# Editing a nanobody against a GntR family regulator

The target is a GntR family transcriptional regulator from Actinomycetes, possibly a single domain of it.

Target sequence: MFDDTRPIFLQLADRVANDVLRGVYEEEQQVPSTNELAAYLRINPATAGKALNRLVDAGVLYKKRGIGMFVSTGAKALIADERQQAFVDRYVVPLIAEAGTLGLSTPDIVRLIEQKAKESAQ

Starting nanobody, numbered sequentially along the chain: QVQLQESGGGLVQAGGSLRLSCAASGSISRTYLRGWYRQAPGKEREFVAGIFSLGNTAYADSVKGRFTISRDNAKNTVYLQMNSLKPEDTAVYYCAVKNINLLSDDDDDDLFKIYWGQGTQVTVSS

All structures and changes in binding described here are computed, not measured.

## Mutant 1: G55N + D105M

On the matter of G55N + D105M, predicted binding improves. Binder position 55, in CDR2, only grazes the target's Asp81 either way. In CDR3, Met105 gives up aspartate's salt bridge to target Arg6 but still rests against Leu10, plausibly a better partner for a nonpolar side chain. Binder Leu103 also swaps its contacts with target Glu82 and Arg83 for Asp14. Neither edit can be credited alone, and both enter the current lead.

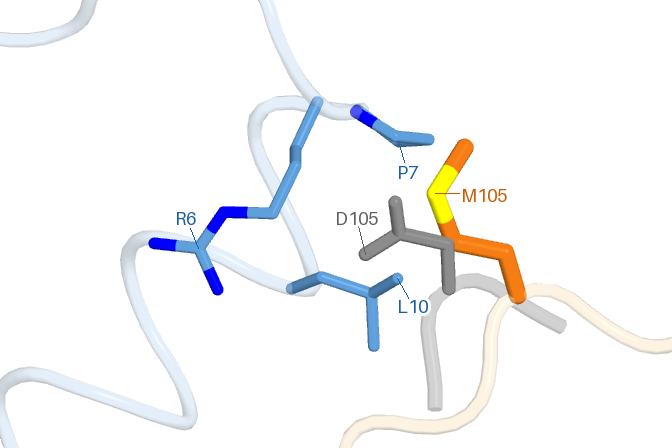
D105M near target Arg6, Pro7 and Leu10, with the old side chain gray, the new one orange and target residues blue. Here and below, any dashes link polar atoms that lie close in one sampled model; only those that persist from model to model count as bonds in the text.

## Mutant 2: S104A + F112D

Carrying S104A + F112D, the binder is predicted to be greatly impaired, and its placement becomes uncertain. In the current lead's CDR3, Ser104 makes a backbone hydrogen bond to target Arg54, while Phe112 lies against Arg54, Asp57 and Ala58. Aspartate would replace that broad ring with a negative charge beside the target's Asp57.

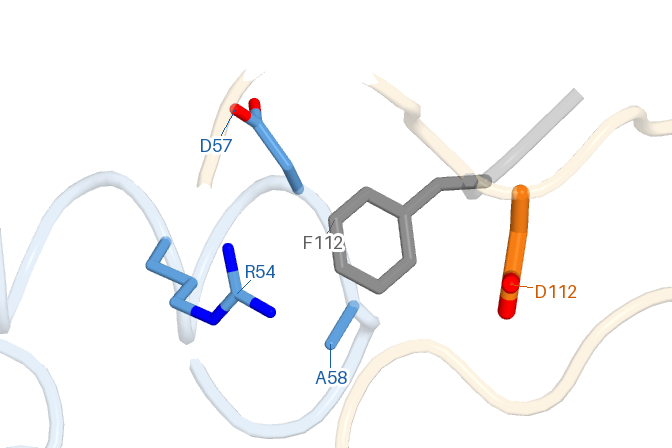
F112D with target Arg54, Asp57 and Ala58.

## Mutant 3: N55H + Y59N

The N55H + Y59N mutant is a much weaker predicted binder than the current lead. Before and after, these CDR2 positions merely brush target Asp81 and Thr73, respectively, so the contacts don't explain the drop.

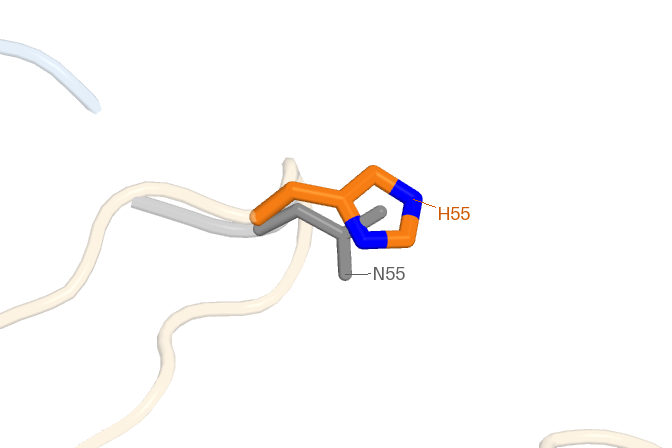
N55H, with no target residue near enough to draw.

## Mutant 4: F52Y + F112I

Predicted binding for F52Y + F112I seems far below the current lead's, with no reliable docking. The binder's Phe52, in CDR2, normally sits against target Ala77, Leu78 and Asp81. Tyrosine adds a hydroxyl to that largely nonpolar contact, while isoleucine removes the flat ring at 112. Either could be responsible.

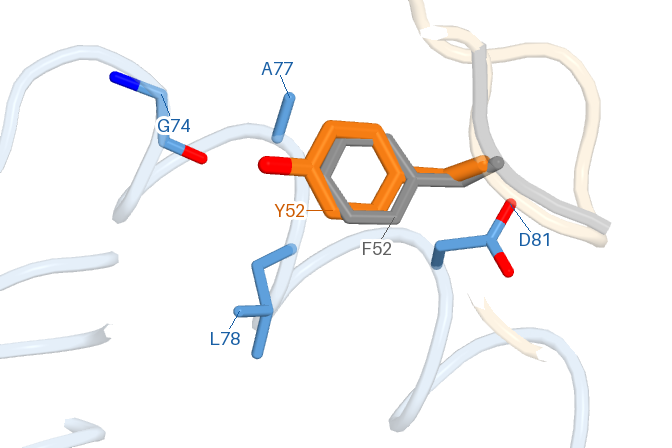
F52Y laid onto the earlier design's pose, with target Gly74, Ala77, Leu78 and Asp81.

## Mutant 5: L103K + S104G

L103K + S104G on the target: a probable wash in the prediction. Binder Lys103 trades leucine's contact with target Asp14 for a spot near the like-charged Arg83, and binder Leu102 loses its contacts with target Leu55 and Glu82. Gly104 keeps the backbone hydrogen bond to Arg54, which needs no side chain. The current lead stays.

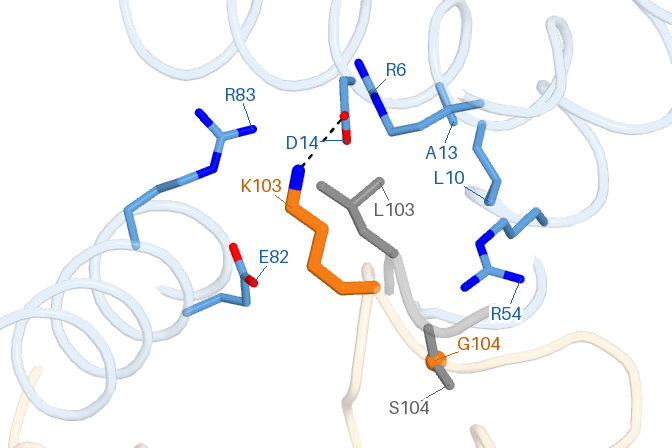
L103K + S104G amid target residues including Asp14, Arg54 and Arg83.

## Mutant 6: L103F + F112Y

Relative to the current lead, L103F + F112Y makes the predicted interaction much weaker, and no dependable pose emerges. One edit puts a bulky ring where the binder meets target Asp14. The other adds a hydroxyl to the ring beside target Ala58. Crowding at either site is possible.

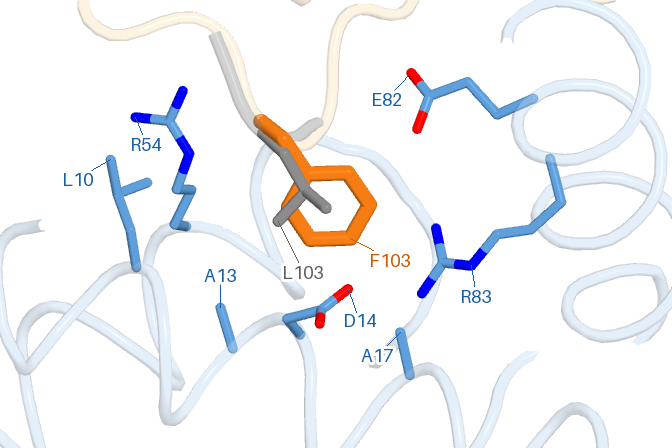
L103F amid target residues including Leu10, Asp14 and Arg83.

## Mutant 7: L111A

With L111A, predicted binding suffers badly. The binder's Leu111 only skims target Arg54, and alanine makes no lasting contact. Elsewhere in CDR3, Leu102 loses target Leu55, while Asn101 gains a backbone hydrogen bond to Arg54 and Met105 reaches Pro7. These scattered shifts suggest that Leu111 helps shape the loop.

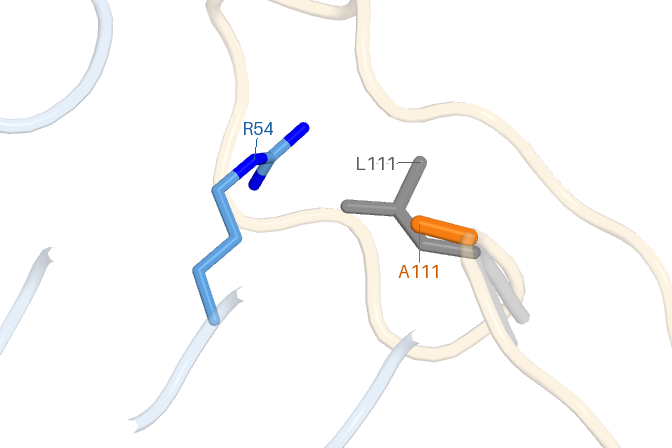
L111A with target Arg54.

## Mutant 8: S53F + L103E

Carrying S53F + L103E, the binder fares far worse in the prediction and finds no convincing position. Its Ser53, in CDR2, hydrogen-bonds to target Asp81 through both backbone and side chain, where a large ring may not fit. Glu103 would also bring a negative charge toward target Asp14.

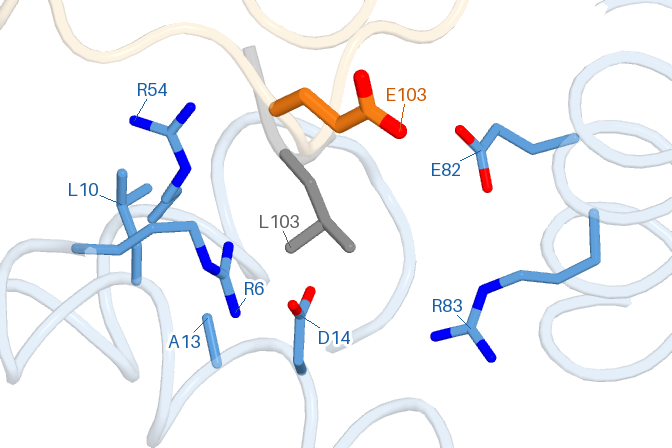
L103E amid target residues including Asp14, Glu82 and Arg83.

## Mutant 9: I100L + F112Y

The I100L + F112Y mutant is expected to bind much more weakly, and its pose is unresolved. The binder's Ile100, in CDR3, normally meets target Leu78. Leucine is similarly greasy but branches differently. F112Y also appears in mutant 6, making it a suspect, though it is never tested alone.

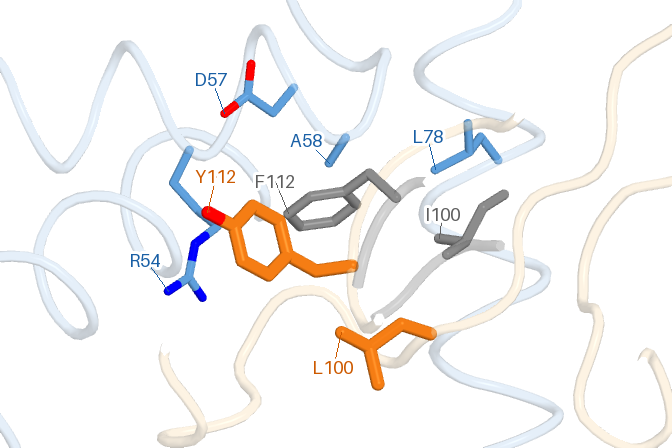
I100L + F112Y with target Arg54, Asp57, Ala58 and Leu78.

## Mutant 10: T31S + S53A

Predicted binding for T31S + S53A seems stronger than the current lead's. In CDR1, Thr31 hardly reaches target Gln85, whereas Ser31 hydrogen-bonds to both Glu82 and Gln85. Binder Ala53 gives up the hydroxyl's bond to target Asp81 but keeps the backbone one. Binder Leu102 gains target Ala58 and loses its backbone bond to Glu82. The new polar contacts may outweigh the losses, and both edits are carried forward.

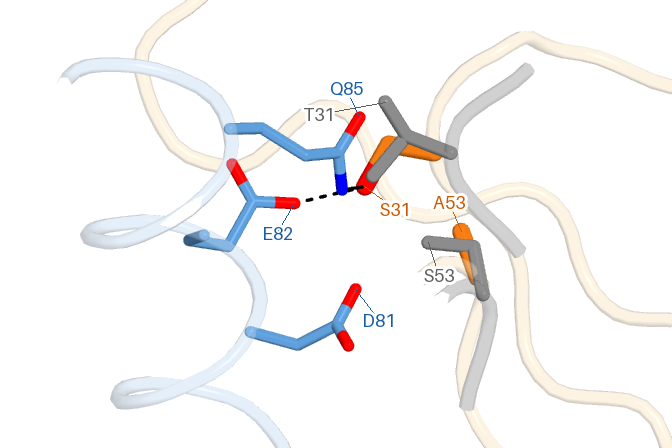
T31S + S53A with target Asp81, Glu82 and Gln85.

## Mutant 11: A53I

A53I on the target: a large predicted impairment, with no trustworthy pose. The binder's backbone here comes close enough to hydrogen-bond to target Asp81, probably leaving little room for branched isoleucine. That fits a position that accepts serine and alanine but does poorly in the phenylalanine mutant.

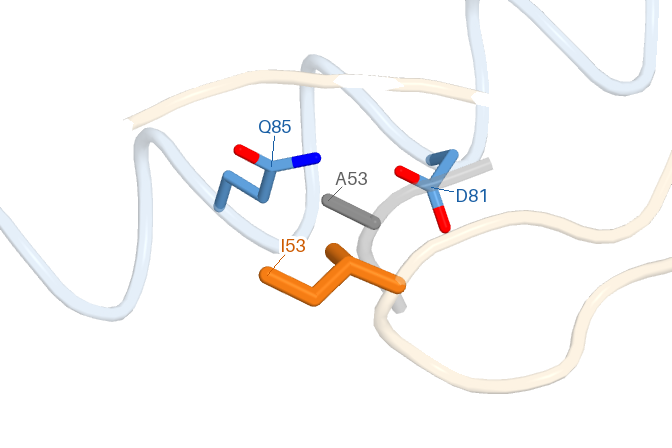
A53I with target Asp81 and Gln85.

## Mutant 12: N56R + F112E

Relative to the current lead, N56R + F112E weakens the predicted interaction sharply and leaves the docking in doubt. The binder's Asn56, in CDR2, touches target Ala77 and hydrogen-bonds to Asp81 and Gln84. Arginine could complement Asp81 but is much longer, while Glu112 would put another acid beside target Asp57.

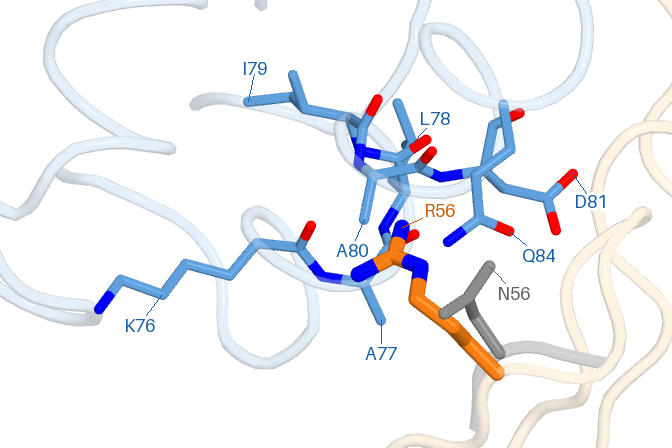
N56R laid onto the earlier design's pose, with target residues including Ala77, Asp81 and Gln84.

## Mutant 13: M105D + F112N

As for M105D + F112N, predicted binding falls steeply. Binder Asp105 only grazes target Arg6 and Leu10, without recovering the original salt bridge. Asn112 keeps target Asp57 but loses Arg54 and Ala58. Both edits shed nonpolar surface, a likely cost, and binder Ser31 also loses its bond to target Gln85.

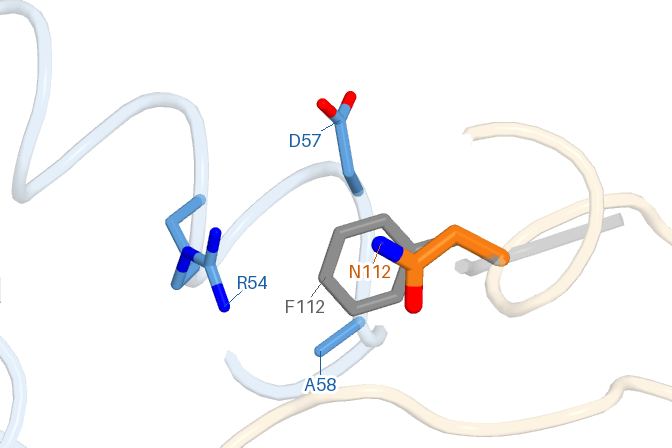
F112N with target Arg54, Asp57 and Ala58.

## Mutant 14: I100E

Carrying I100E, the binder is computed to be severely impaired and cannot be placed reliably. In the current lead, Ile100 nestles against target Leu78 and Glu82. Glutamate would press a charge against the first and probably repel the second.

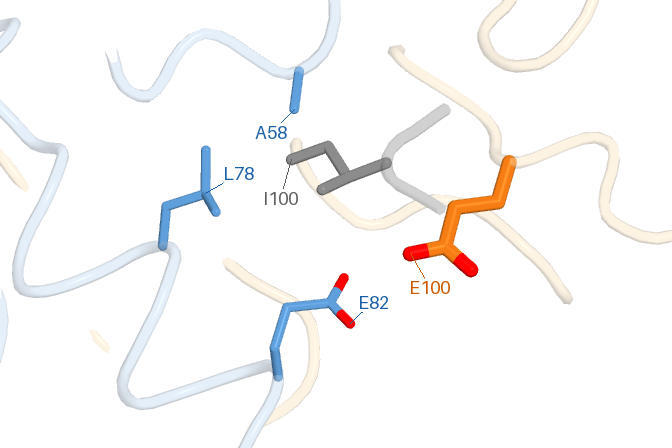
I100E laid onto the earlier design's pose, with target Ala58, Leu78 and Glu82.

## Mutant 15: N56R + F112N

The N56R + F112N mutant is a weaker predicted binder than the current lead. Binder Arg56 forms a salt bridge with target Asp81, keeps the Gln84 hydrogen bond and reaches Ala80. Asn112 touches target Asp57 and Ala58 but loses Arg54. The drop is milder than in mutant 12, which differs only at 112, so neutral asparagine seems less harmful there than glutamate.

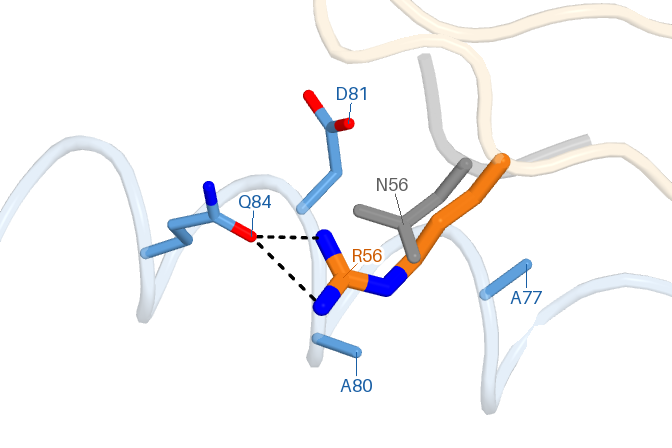
N56R with target Ala77, Ala80, Asp81 and Gln84.

## Mutant 16: R30D + F52Y

Predicted binding for R30D + F52Y seems far lower than the current lead's. Reversing the charge at binder position 30, in CDR1, removes the salt bridge to target Asp89, and neighboring Ser31 loses both its hydrogen bonds. Tyr52 keeps phenylalanine's contacts and adds a hydrogen bond to the backbone of target Gly74. The CDR1 losses are the likelier cause, although both mutants containing F52Y do badly.

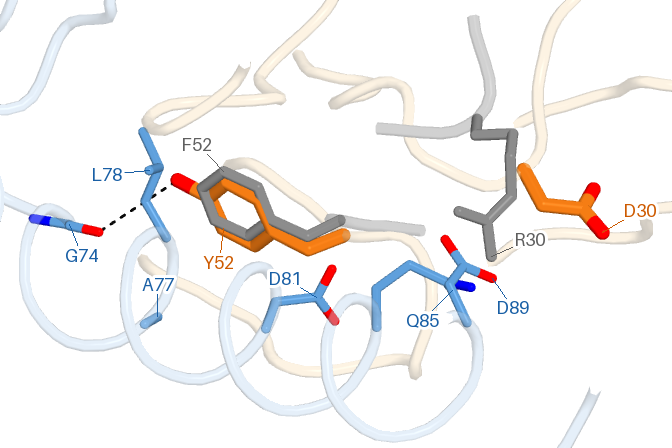
R30D + F52Y with target residues including Gly74, Asp81 and Asp89.

## Mutant 17: L103H + F112L

L103H + F112L on the target: a major predicted impairment, with the binding position unsettled. The binder brings a polar ring to its contact with target Asp14 and loses the aromatic ring at 112. Their effects can't be separated, but hydrophobicity alone may not be enough at 112.

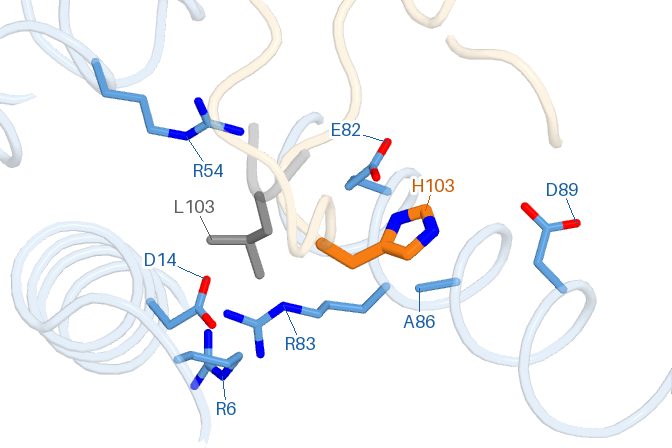
L103H amid target residues including Asp14, Glu82 and Arg83.

## Mutant 18: Y32N

Relative to the current lead, Y32N makes the predicted interaction stronger, and the edit is kept. Neither side chain at this CDR1 position holds a contact with the target. Binder Leu102 gains target Val60, while Ser31 loses its bond to Gln85. The benefit may come from loop adjustments, but the contacts don't settle it.

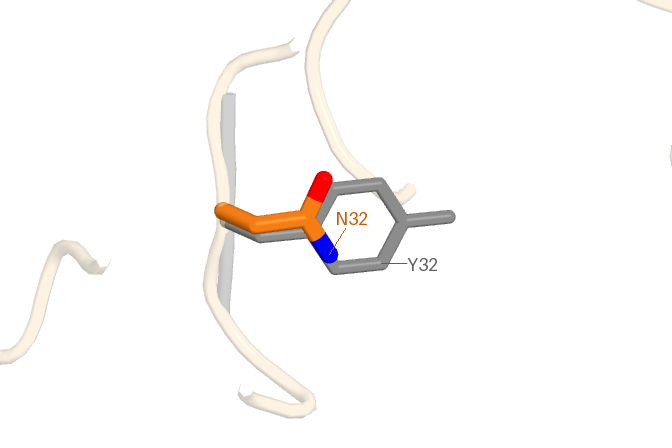
Y32N, with no target residue near enough to draw.

## What this target wants

The best design is mutant 18, which carries T31S + Y32N + S53A + G55N + D105M. It is predicted to bind far better than the starting nanobody, with a confidently modelled interface.

Final sequence: QVQLQESGGGLVQAGGSLRLSCAASGSISRSNLRGWYRQAPGKEREFVAGIFALNNTAYADSVKGRFTISRDNAKNTVYLQMNSLKPEDTAVYYCAVKNINLLSMDDDDDLFKIYWGQGTQVTVSS

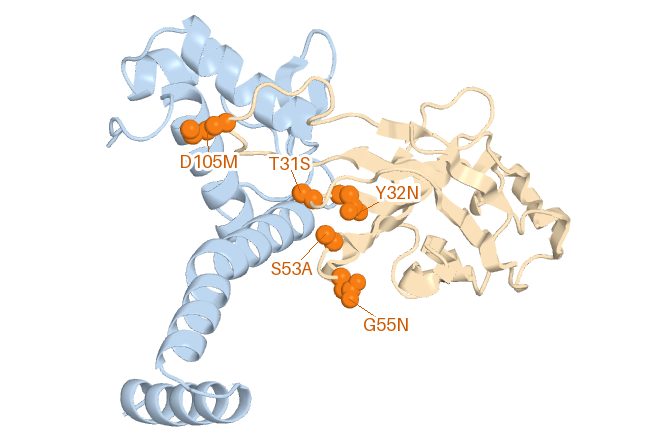
The final complex, with the target pale blue, the binder pale orange and side chains that differ from the start as orange spheres.

Around the target's Asp81, the predictions favor a close-fitting CDR2: Phe52 against Ala77 and Leu78, a small residue at 53, backbone hydrogen bonds from 53 and 54, and Asn56 bonding to Asp81 and Gln84. In CDR1, they favor Arg30 opposite target Asp89 and Ser31 bonding to Glu82.

In CDR3, they favor mostly nonpolar side chains: Ile100 on target Leu78, Leu102 on Leu55, Ala58 and Val60, Met105 on Arg6 and Leu10, and Phe112 across Arg54, Asp57 and Ala58. Every mutant replacing Phe112 does worse, although each carries a second edit. Binder positions 103 and 104 tolerate lysine and glycine together.

The predictions argue against bulk at binder position 53, acids facing the target's acidic residues, and trimming Leu111, which matters more than its faint contact suggests.